Mutations in a nanobody directed against a bacterial pyrophosphokinase

The target, 2-amino-4-hydroxy-6-hydroxymethyldihydropteridine pyrophosphokinase from Pseudomonadota: MKLAYVALGANLGDPIATVRAAIEALAALPGHRLKAVSSLYRTAPVGLLGQPDFINAVVALETPLLPESLLAELFAIEARFGRQRGIRNAPRTLDLDLLFHGDSHSDDPRLTLPHPRMHERAFVLAPLAEIAPAFILPGHGPITGLLDACADQGIERLPATALAA

The starting nanobody (VHH): QLQLVESGGGLVQPGGSLRLSCEASGSDFGFYLMAWYRQAPGKQRELVAWILYFGITDYADSVKGRFTISRDNAKNTVYLQMNSLRPEDTAIYYCAAEKRDLRDHTEHWGKGTPVTVSS

Computed backbone of the complex, before any changes:
Amino acid sequence: MKLAYVALGANLGDPIATVRAAIEALAALPGHRLKAVSSLYRTAPVGLLGQPDFINAVVALETPLLPESLLAELFAIEARFGRQRGIRNAPRTLDLDLLFHGDSHSDDPRLTLPHPRMHERAFVLAPLAEIAPAFILPGHGPITGLLDACADQGIERLPATALAA
Amino acid sequence: QLQLVESGGGLVQPGGSLRLSCEASGSDFGFYLMAWYRQAPGKQRELVAWILYFGITDYADSVKGRFTISRDNAKNTVYLQMNSLRPEDTAIYYCAAEKRDLRDHTEHWGKGTPVTVSS
């Protein structure tokens, strides 16, 4: 069993409901166990004119799967959420990204671990820092310092009741 | 930049078979979720089949048991084997590729290959 961190995001339809359902789908994977769940965060759609705000979260998930197999399960969950809505050619409503998988390191562009861009994104760093405040990102430093560097990115932590319903 | 080229469409009798191919140009083909869509005249484009990075597949109910999607990552190619074709399968068939990186969404579409099933 390895501990993986997965970032979740949605900004179409009912994104709070979408992120909650995706957390449930991750927890329902065979042999998996949800170890920590961040608050939900409302974040600005930087660089995406006219789009609604995102709802973001990070979870820590115990997994029996290798990184490539877990990535495939993440894609399968995303596809079900898009297909279940019946919207053809519409923007996707759910993003799932693998941030860490135990101590695994990979420079494979198909599956780079740790995730190569998370240090630049408050919508990842804030929820990750909530559940793993002592993290030091390899090559980049402590997560709290990285989050301070993203202070100009619009982000709002939602109350715990947003997750619990 | 990933480019997708479909081939293998044509005219076929009901009950016949066709194999569609979609060749991709690009170095990261294996990271893409690959899908086939179709659009009949006067109708909306609909998802037919998809295949994920590690080969997990799924199908629209209307084609289950008749169509098989597969991929050959060494050839950068996705296939749709269509058996027991019906007039209702008449459409332009499109290959699509999708890739995720946080909020960075990439979609690529082929130009389509027409399939006609005529009685």

Numbering is sequential along each chain and follows no antibody scheme. The nanobody's CDR3 loop reaches into a site that mixes the target's hydrophobic Phe54, Phe123 and Val124 with its polar Thr43, Asn56 and His115 and its charged Glu78, Arg92 and Asp97. CDR1 and CDR2 rest against the target's helix around Ala72 and its loop around Arg110. Note that each chain has its own Phe54.

All structures here, and all gains, losses and ties, are computed rather than measured. Each design mutates the parent sequence, meaning the best nanobody so far.

The first design combines Phe54→Trp with Arg103→Lys and ranks about level with the parent sequence, which is kept. Tryptophan extends the packing from target Glu68 to Leu71, Arg110 and Leu111. Lysine retains arginine's hydrogen bond to target Thr43 but loses those to Asn56 and the Ala44 backbone. A gain may be offsetting a loss.

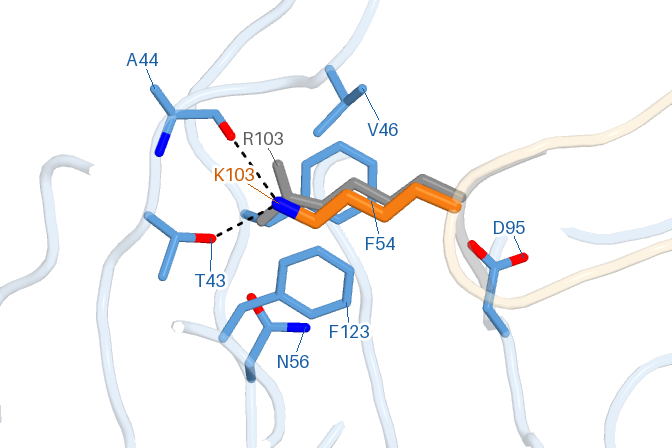
Arg103→Lys, with the old side chain gray, the new one orange, and target residues including Thr43, Ala44 and Asn56 blue. Each close-up shows one of several predicted models, with close polar atoms joined by dashes; the text follows the consensus of the predictions, so the two can differ.

Leu102→Ile is predicted to diminish binding. Leucine nestles against target His115, Phe123 and Val124 and makes a backbone hydrogen bond to Asp97. The mutant cannot be placed reliably, but isoleucine branches closer to the backbone and may fit this space poorly.

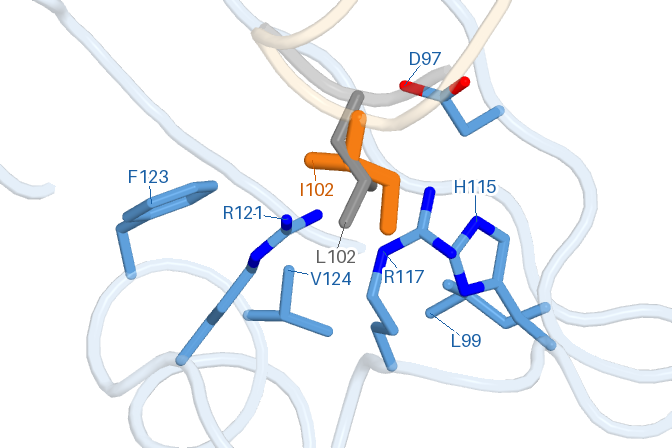
Leu102→Ile among target Asp97, His115, Phe123 and Val124.

With Phe54→Glu and Leu102→Arg, predicted binding is weaker. The geometry is uncertain, though glutamate would bring a like charge toward target Glu68, and arginine would put a charge in leucine's largely hydrophobic niche. Either could be responsible.

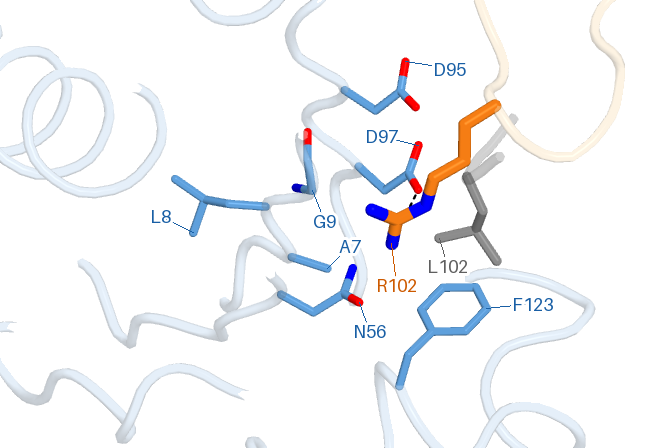
Leu102→Arg with target Asn56, Asp95, Asp97 and Phe123.

Arg100→Lys is predicted to boost binding, and this design becomes the parent sequence. Arginine forms a salt bridge with target Glu78 but lies close to the positive Arg92. Lysine keeps that bridge, adds another to target Asp97 and donates a hydrogen bond to the Leu96 backbone. Its compact charged tip probably fits better between the acidic groups.

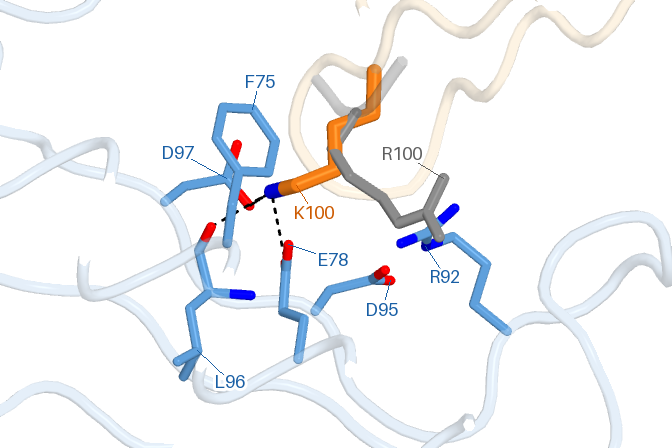
Arg100→Lys beside target Glu78, Arg92, Leu96 and Asp97.

His105→Thr ranks worse. In the parent sequence, histidine lies against target Arg92 and hydrogen-bonds to it. Threonine may be too short to cover that side chain, although the model offers no dependable placement to check.

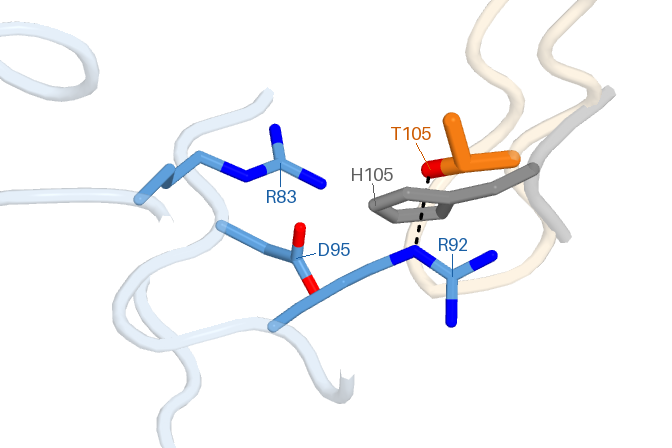
His105→Thr near target Arg83, Arg92 and Asp95.

The Asp101→Gln design is expected to be a weaker binder. Aspartate, despite sitting near target Asp97, makes a salt bridge with Arg117 and a hydrogen bond to His115. Glutamine's contacts are unresolved, but a neutral amide cannot form that bridge, which is a likely cost.

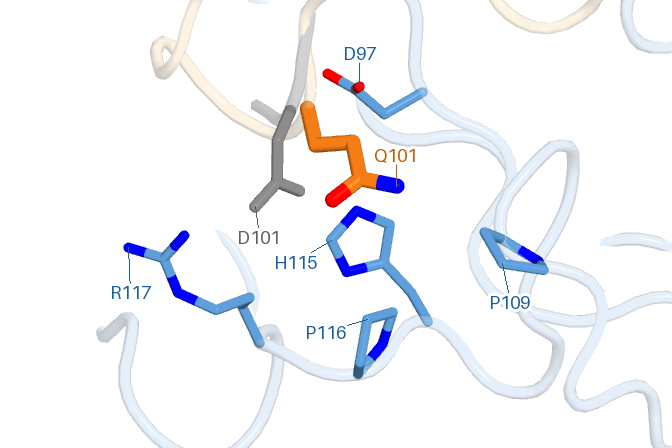
Asp101→Gln with target Asp97, His115 and Arg117.

Pairing Leu33→Gln with Arg103→Tyr makes predicted binding far weaker. The mutations replace a hydrophobic partner of target Phe75 and the arginine that bonds to Thr43, Ala44 and Asn56. No trustworthy structure emerges, and their separate effects are unknown.

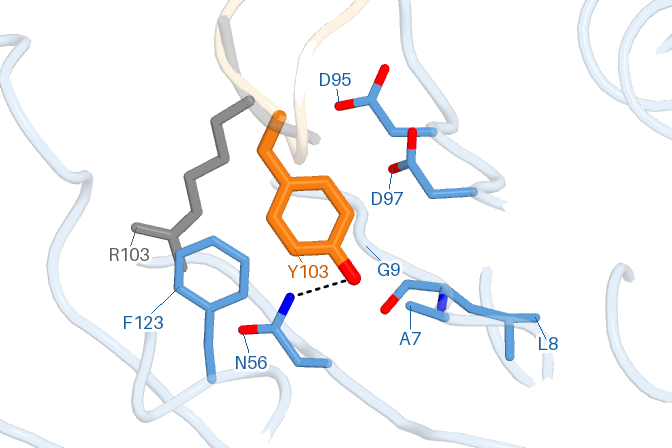
Arg103→Tyr with target Asn56, Asp95, Asp97 and Phe123.

Phe31→Leu ranks better and is carried forward. Leucine touches target Pro109 and Arg110 just as phenylalanine does. Elsewhere, binder Asp104 gains a salt bridge to target Arg121, while binder Glu98 loses its bridge to target Arg92 and binder Trp109 leaves target Arg88. These mixed changes do not clearly explain the improvement.

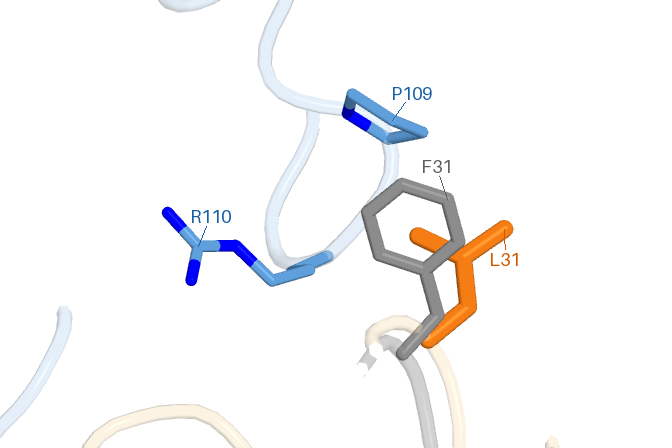
Phe31→Leu beside target Pro109 and Arg110.

Arg103→Leu is predicted to diminish binding sharply. Leucine still meets target Phe54 and Phe123, but the hydrogen bonds to Thr43, Asn56 and the Ala44 backbone disappear. Hydrophobic contact alone appears insufficient here.

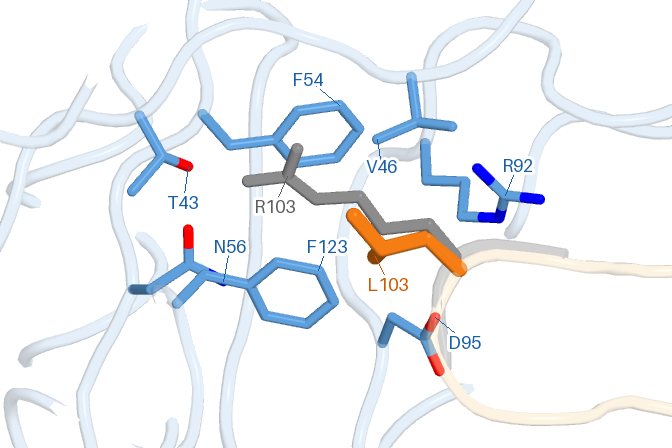
Arg103→Leu among target Thr43, Phe54, Asn56 and Phe123.

A design with Leu33→Thr and Asp101→Asn ranks worse. Threonine only grazes target Phe75, where leucine sits snugly. Asparagine preserves the hydrogen bond to target His115 but forfeits the salt bridge to Arg117. This is consistent with a role for the negative charge, though the lost packing may also matter.

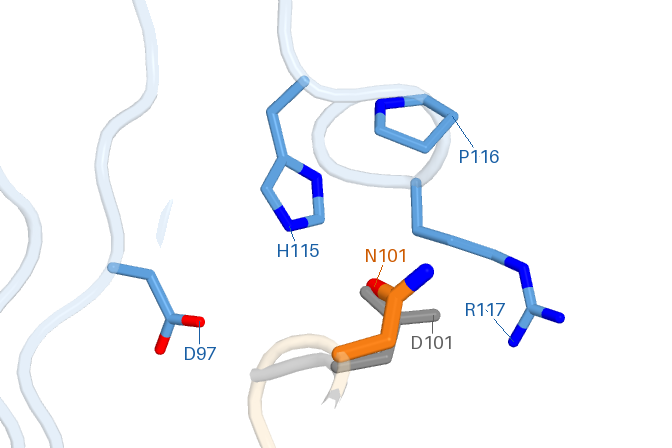
Asp101→Asn near target Asp97, His115 and Arg117.

Together, Phe54→Glu and Asp101→Tyr are expected to give a much weaker binder. The parent's ring contacts target Glu68, Arg110 and Leu111, and its aspartate pairs with target Arg117. Giving up both the ring and that charge pair is a plausible cause, but the new arrangement is too uncertain to inspect.

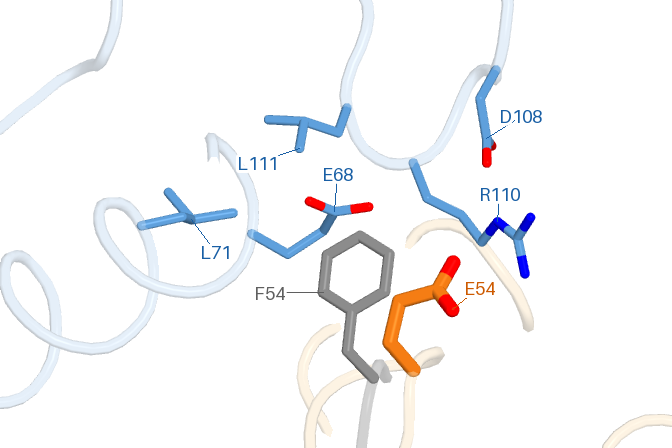
Binder Phe54→Glu with target Glu68, Asp108, Arg110 and Leu111.

Phe54→Leu with Arg103→Gln ranks far worse. Leucine keeps contact with target Glu68 but loses Arg110 and Leu111. Glutamine stays against target Phe54 and Phe123 yet, although polar, reproduces none of arginine's hydrogen bonds. Given the Arg103→Leu result, position 103 may account for much of the drop.

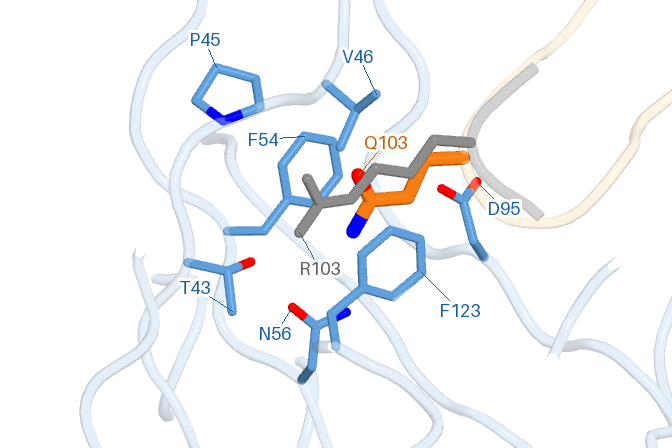
Arg103→Gln among target Thr43, Phe54, Asn56 and Phe123.

Ile56→Trp leaves predicted binding essentially unchanged and is not kept. Either side chain rests on target Ala72, so the extra bulk finds no new partner. Binder His105 loses its hydrogen bond to target Arg92, which suggests that this bond is dispensable.

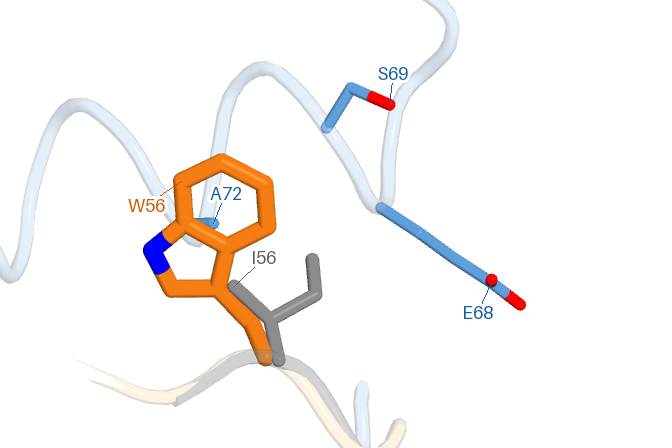
Ile56→Trp beside target Glu68, Ser69 and Ala72.

With Gly30→Glu and Tyr53→Pro, predicted binding is stronger, and both enter the parent sequence. Position 30 only brushes target Arg110 before and after. Proline stays against that arginine but gives up tyrosine's hydrogen bonds to it and the contact with target Leu71. Binder Trp50 moves from target Ala76 to Ala72, and binder Glu98 regains its bridge to target Arg92. Proline may favor a useful loop shape, but neither mutation is tested alone.

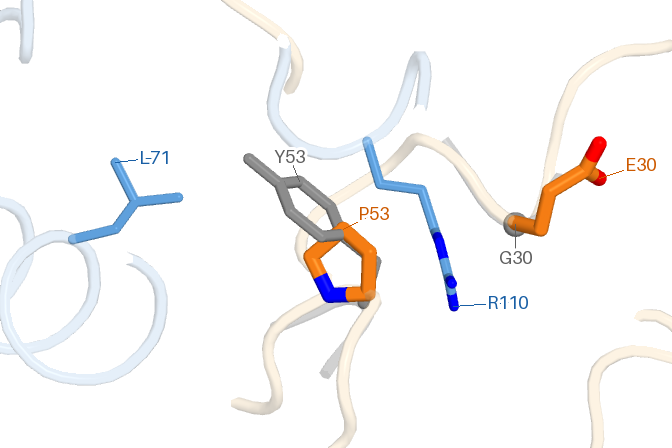
Tyr53→Pro and Gly30→Glu with target Leu71 and Arg110.

Combining Phe54→Tyr and Ile56→Phe is predicted to diminish binding. Tyrosine adds a hydrogen bond to target Asp108, while the new phenylalanine keeps Ala72 and trades Glu68 for Ser69. Binder Trp50 loses its contact with target Ala72, perhaps through crowding. An added hydrogen bond does not guarantee a better design.

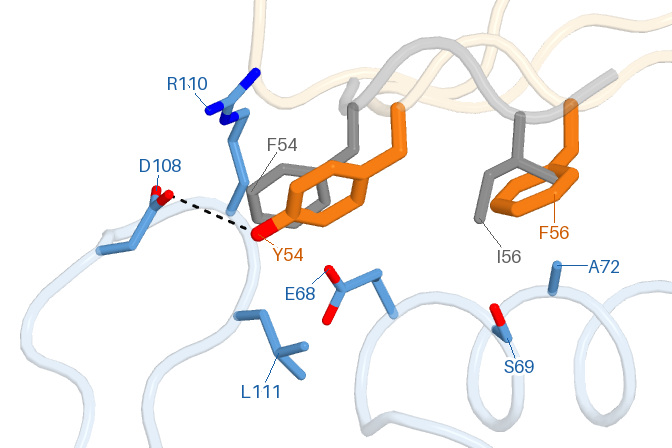
Binder Phe54→Tyr and Ile56→Phe near target Glu68, Ser69, Ala72 and Asp108.

Arg103→Phe ranks far worse. The ring lies against target Arg117, Arg121 and Phe123 but has no donor for Thr43, Ala44 or Asn56. Binder Lys100 also loses its salt bridge to target Asp97, so the disruption seems to spread along CDR3.

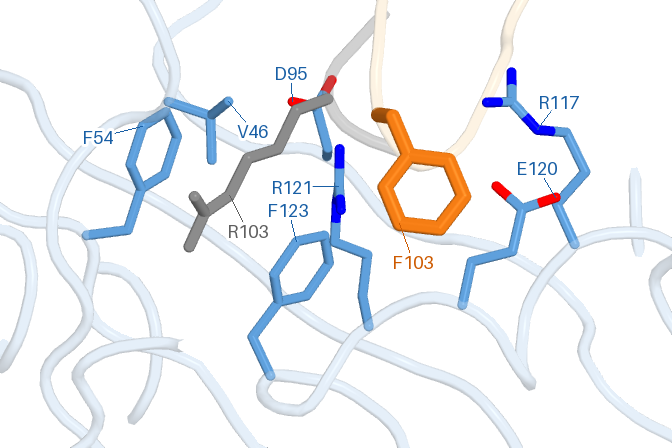
Arg103→Phe with target Phe54, Arg117, Arg121 and Phe123.

The Arg103→Trp design is expected to be a far weaker binder. Tryptophan contacts target His115, Arg117, Met118, Arg121 and Phe123, but arginine's hydrogen bonds are gone. The nanobody shifts on the target, and its Lys100 releases the target's Leu96 backbone. Broad packing apparently cannot replace the polar network.

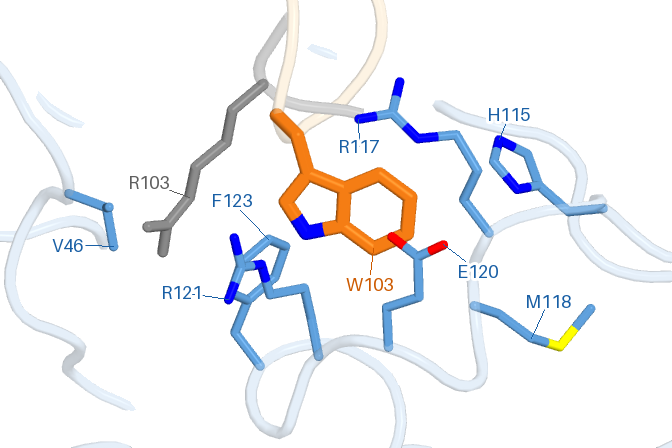
Arg103→Trp among target His115, Arg117, Met118, Arg121 and Phe123.

Leu52→Asn is predicted to boost binding and is kept. Asparagine makes only marginal contact with target Ala72, which leucine presses against, while the neighboring binder Pro53 gains a backbone hydrogen bond to target Arg110. The benefit may therefore be indirect, arising from the shape of CDR2.

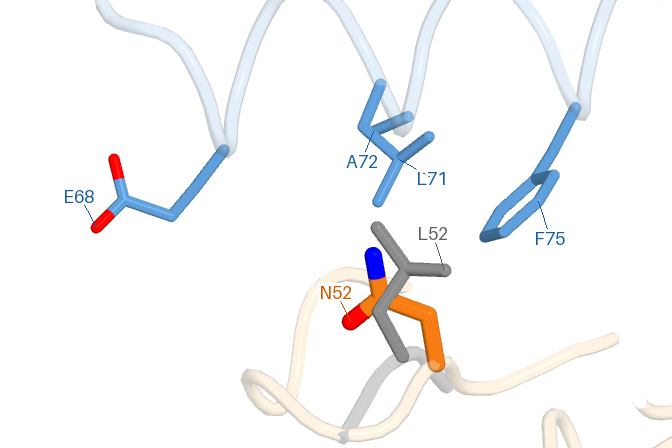
Leu52→Asn beside target Glu68, Leu71, Ala72 and Phe75.

The best design overall carries Gly30→Glu, Phe31→Leu, Leu52→Asn, Tyr53→Pro and Arg100→Lys. It ranks far better than the starting nanobody, and its interface is modelled with confidence.

Its sequence: QLQLVESGGGLVQPGGSLRLSCEASGSDFELYLMAWYRQAPGKQRELVAWINPFGITDYADSVKGRFTISRDNAKNTVYLQMNSLRPEDTAIYYCAAEKKDLRDHTEHWGKGTPVTVSS

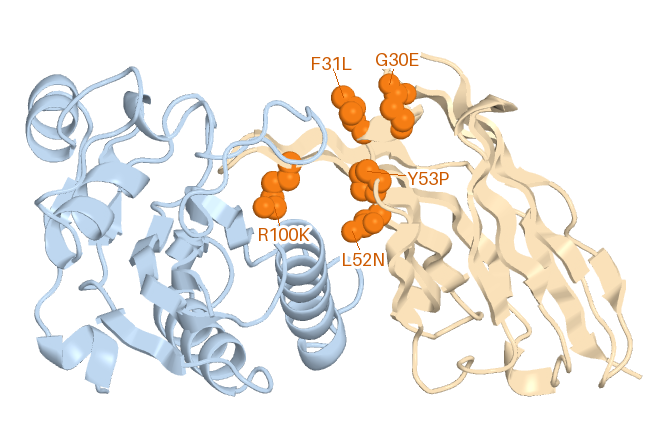
The whole final complex, with the target pale blue, the binder pale orange and the side chains that differ from the start shown as orange spheres.

The predictions favor a closely matched CDR3 above all. Binder position 103 calls for a long, positive hydrogen-bond donor that can lie against target Phe54 and Phe123 while reaching Thr43, Ala44 and Asn56. Arginine does this, and lysine is tolerated in the one pairing tried. Nearby, the models prefer lysine at 100 between target Glu78 and Asp97, aspartate at 101 facing target Arg117, leucine at 102 against target Phe123 and Val124, and histidine at 105 on target Arg92.

In CDR1 and CDR2, the predictions favor leucine at 31 against target Pro109 and Arg110, asparagine at 52, and proline at 53 in company with glutamate at 30. They also support keeping binder Leu33, Trp50, Phe54 and Ile56 as hydrophobic contacts along the target's helix, though that evidence is less direct, and larger side chains at 54 or 56 bring no net gain in these designs. The changes to avoid are uncharged residues at 103, whether aliphatic, aromatic or polar, loss of the negative charge at 101, threonine at 105, and altered branching or, probably, added charge at 102.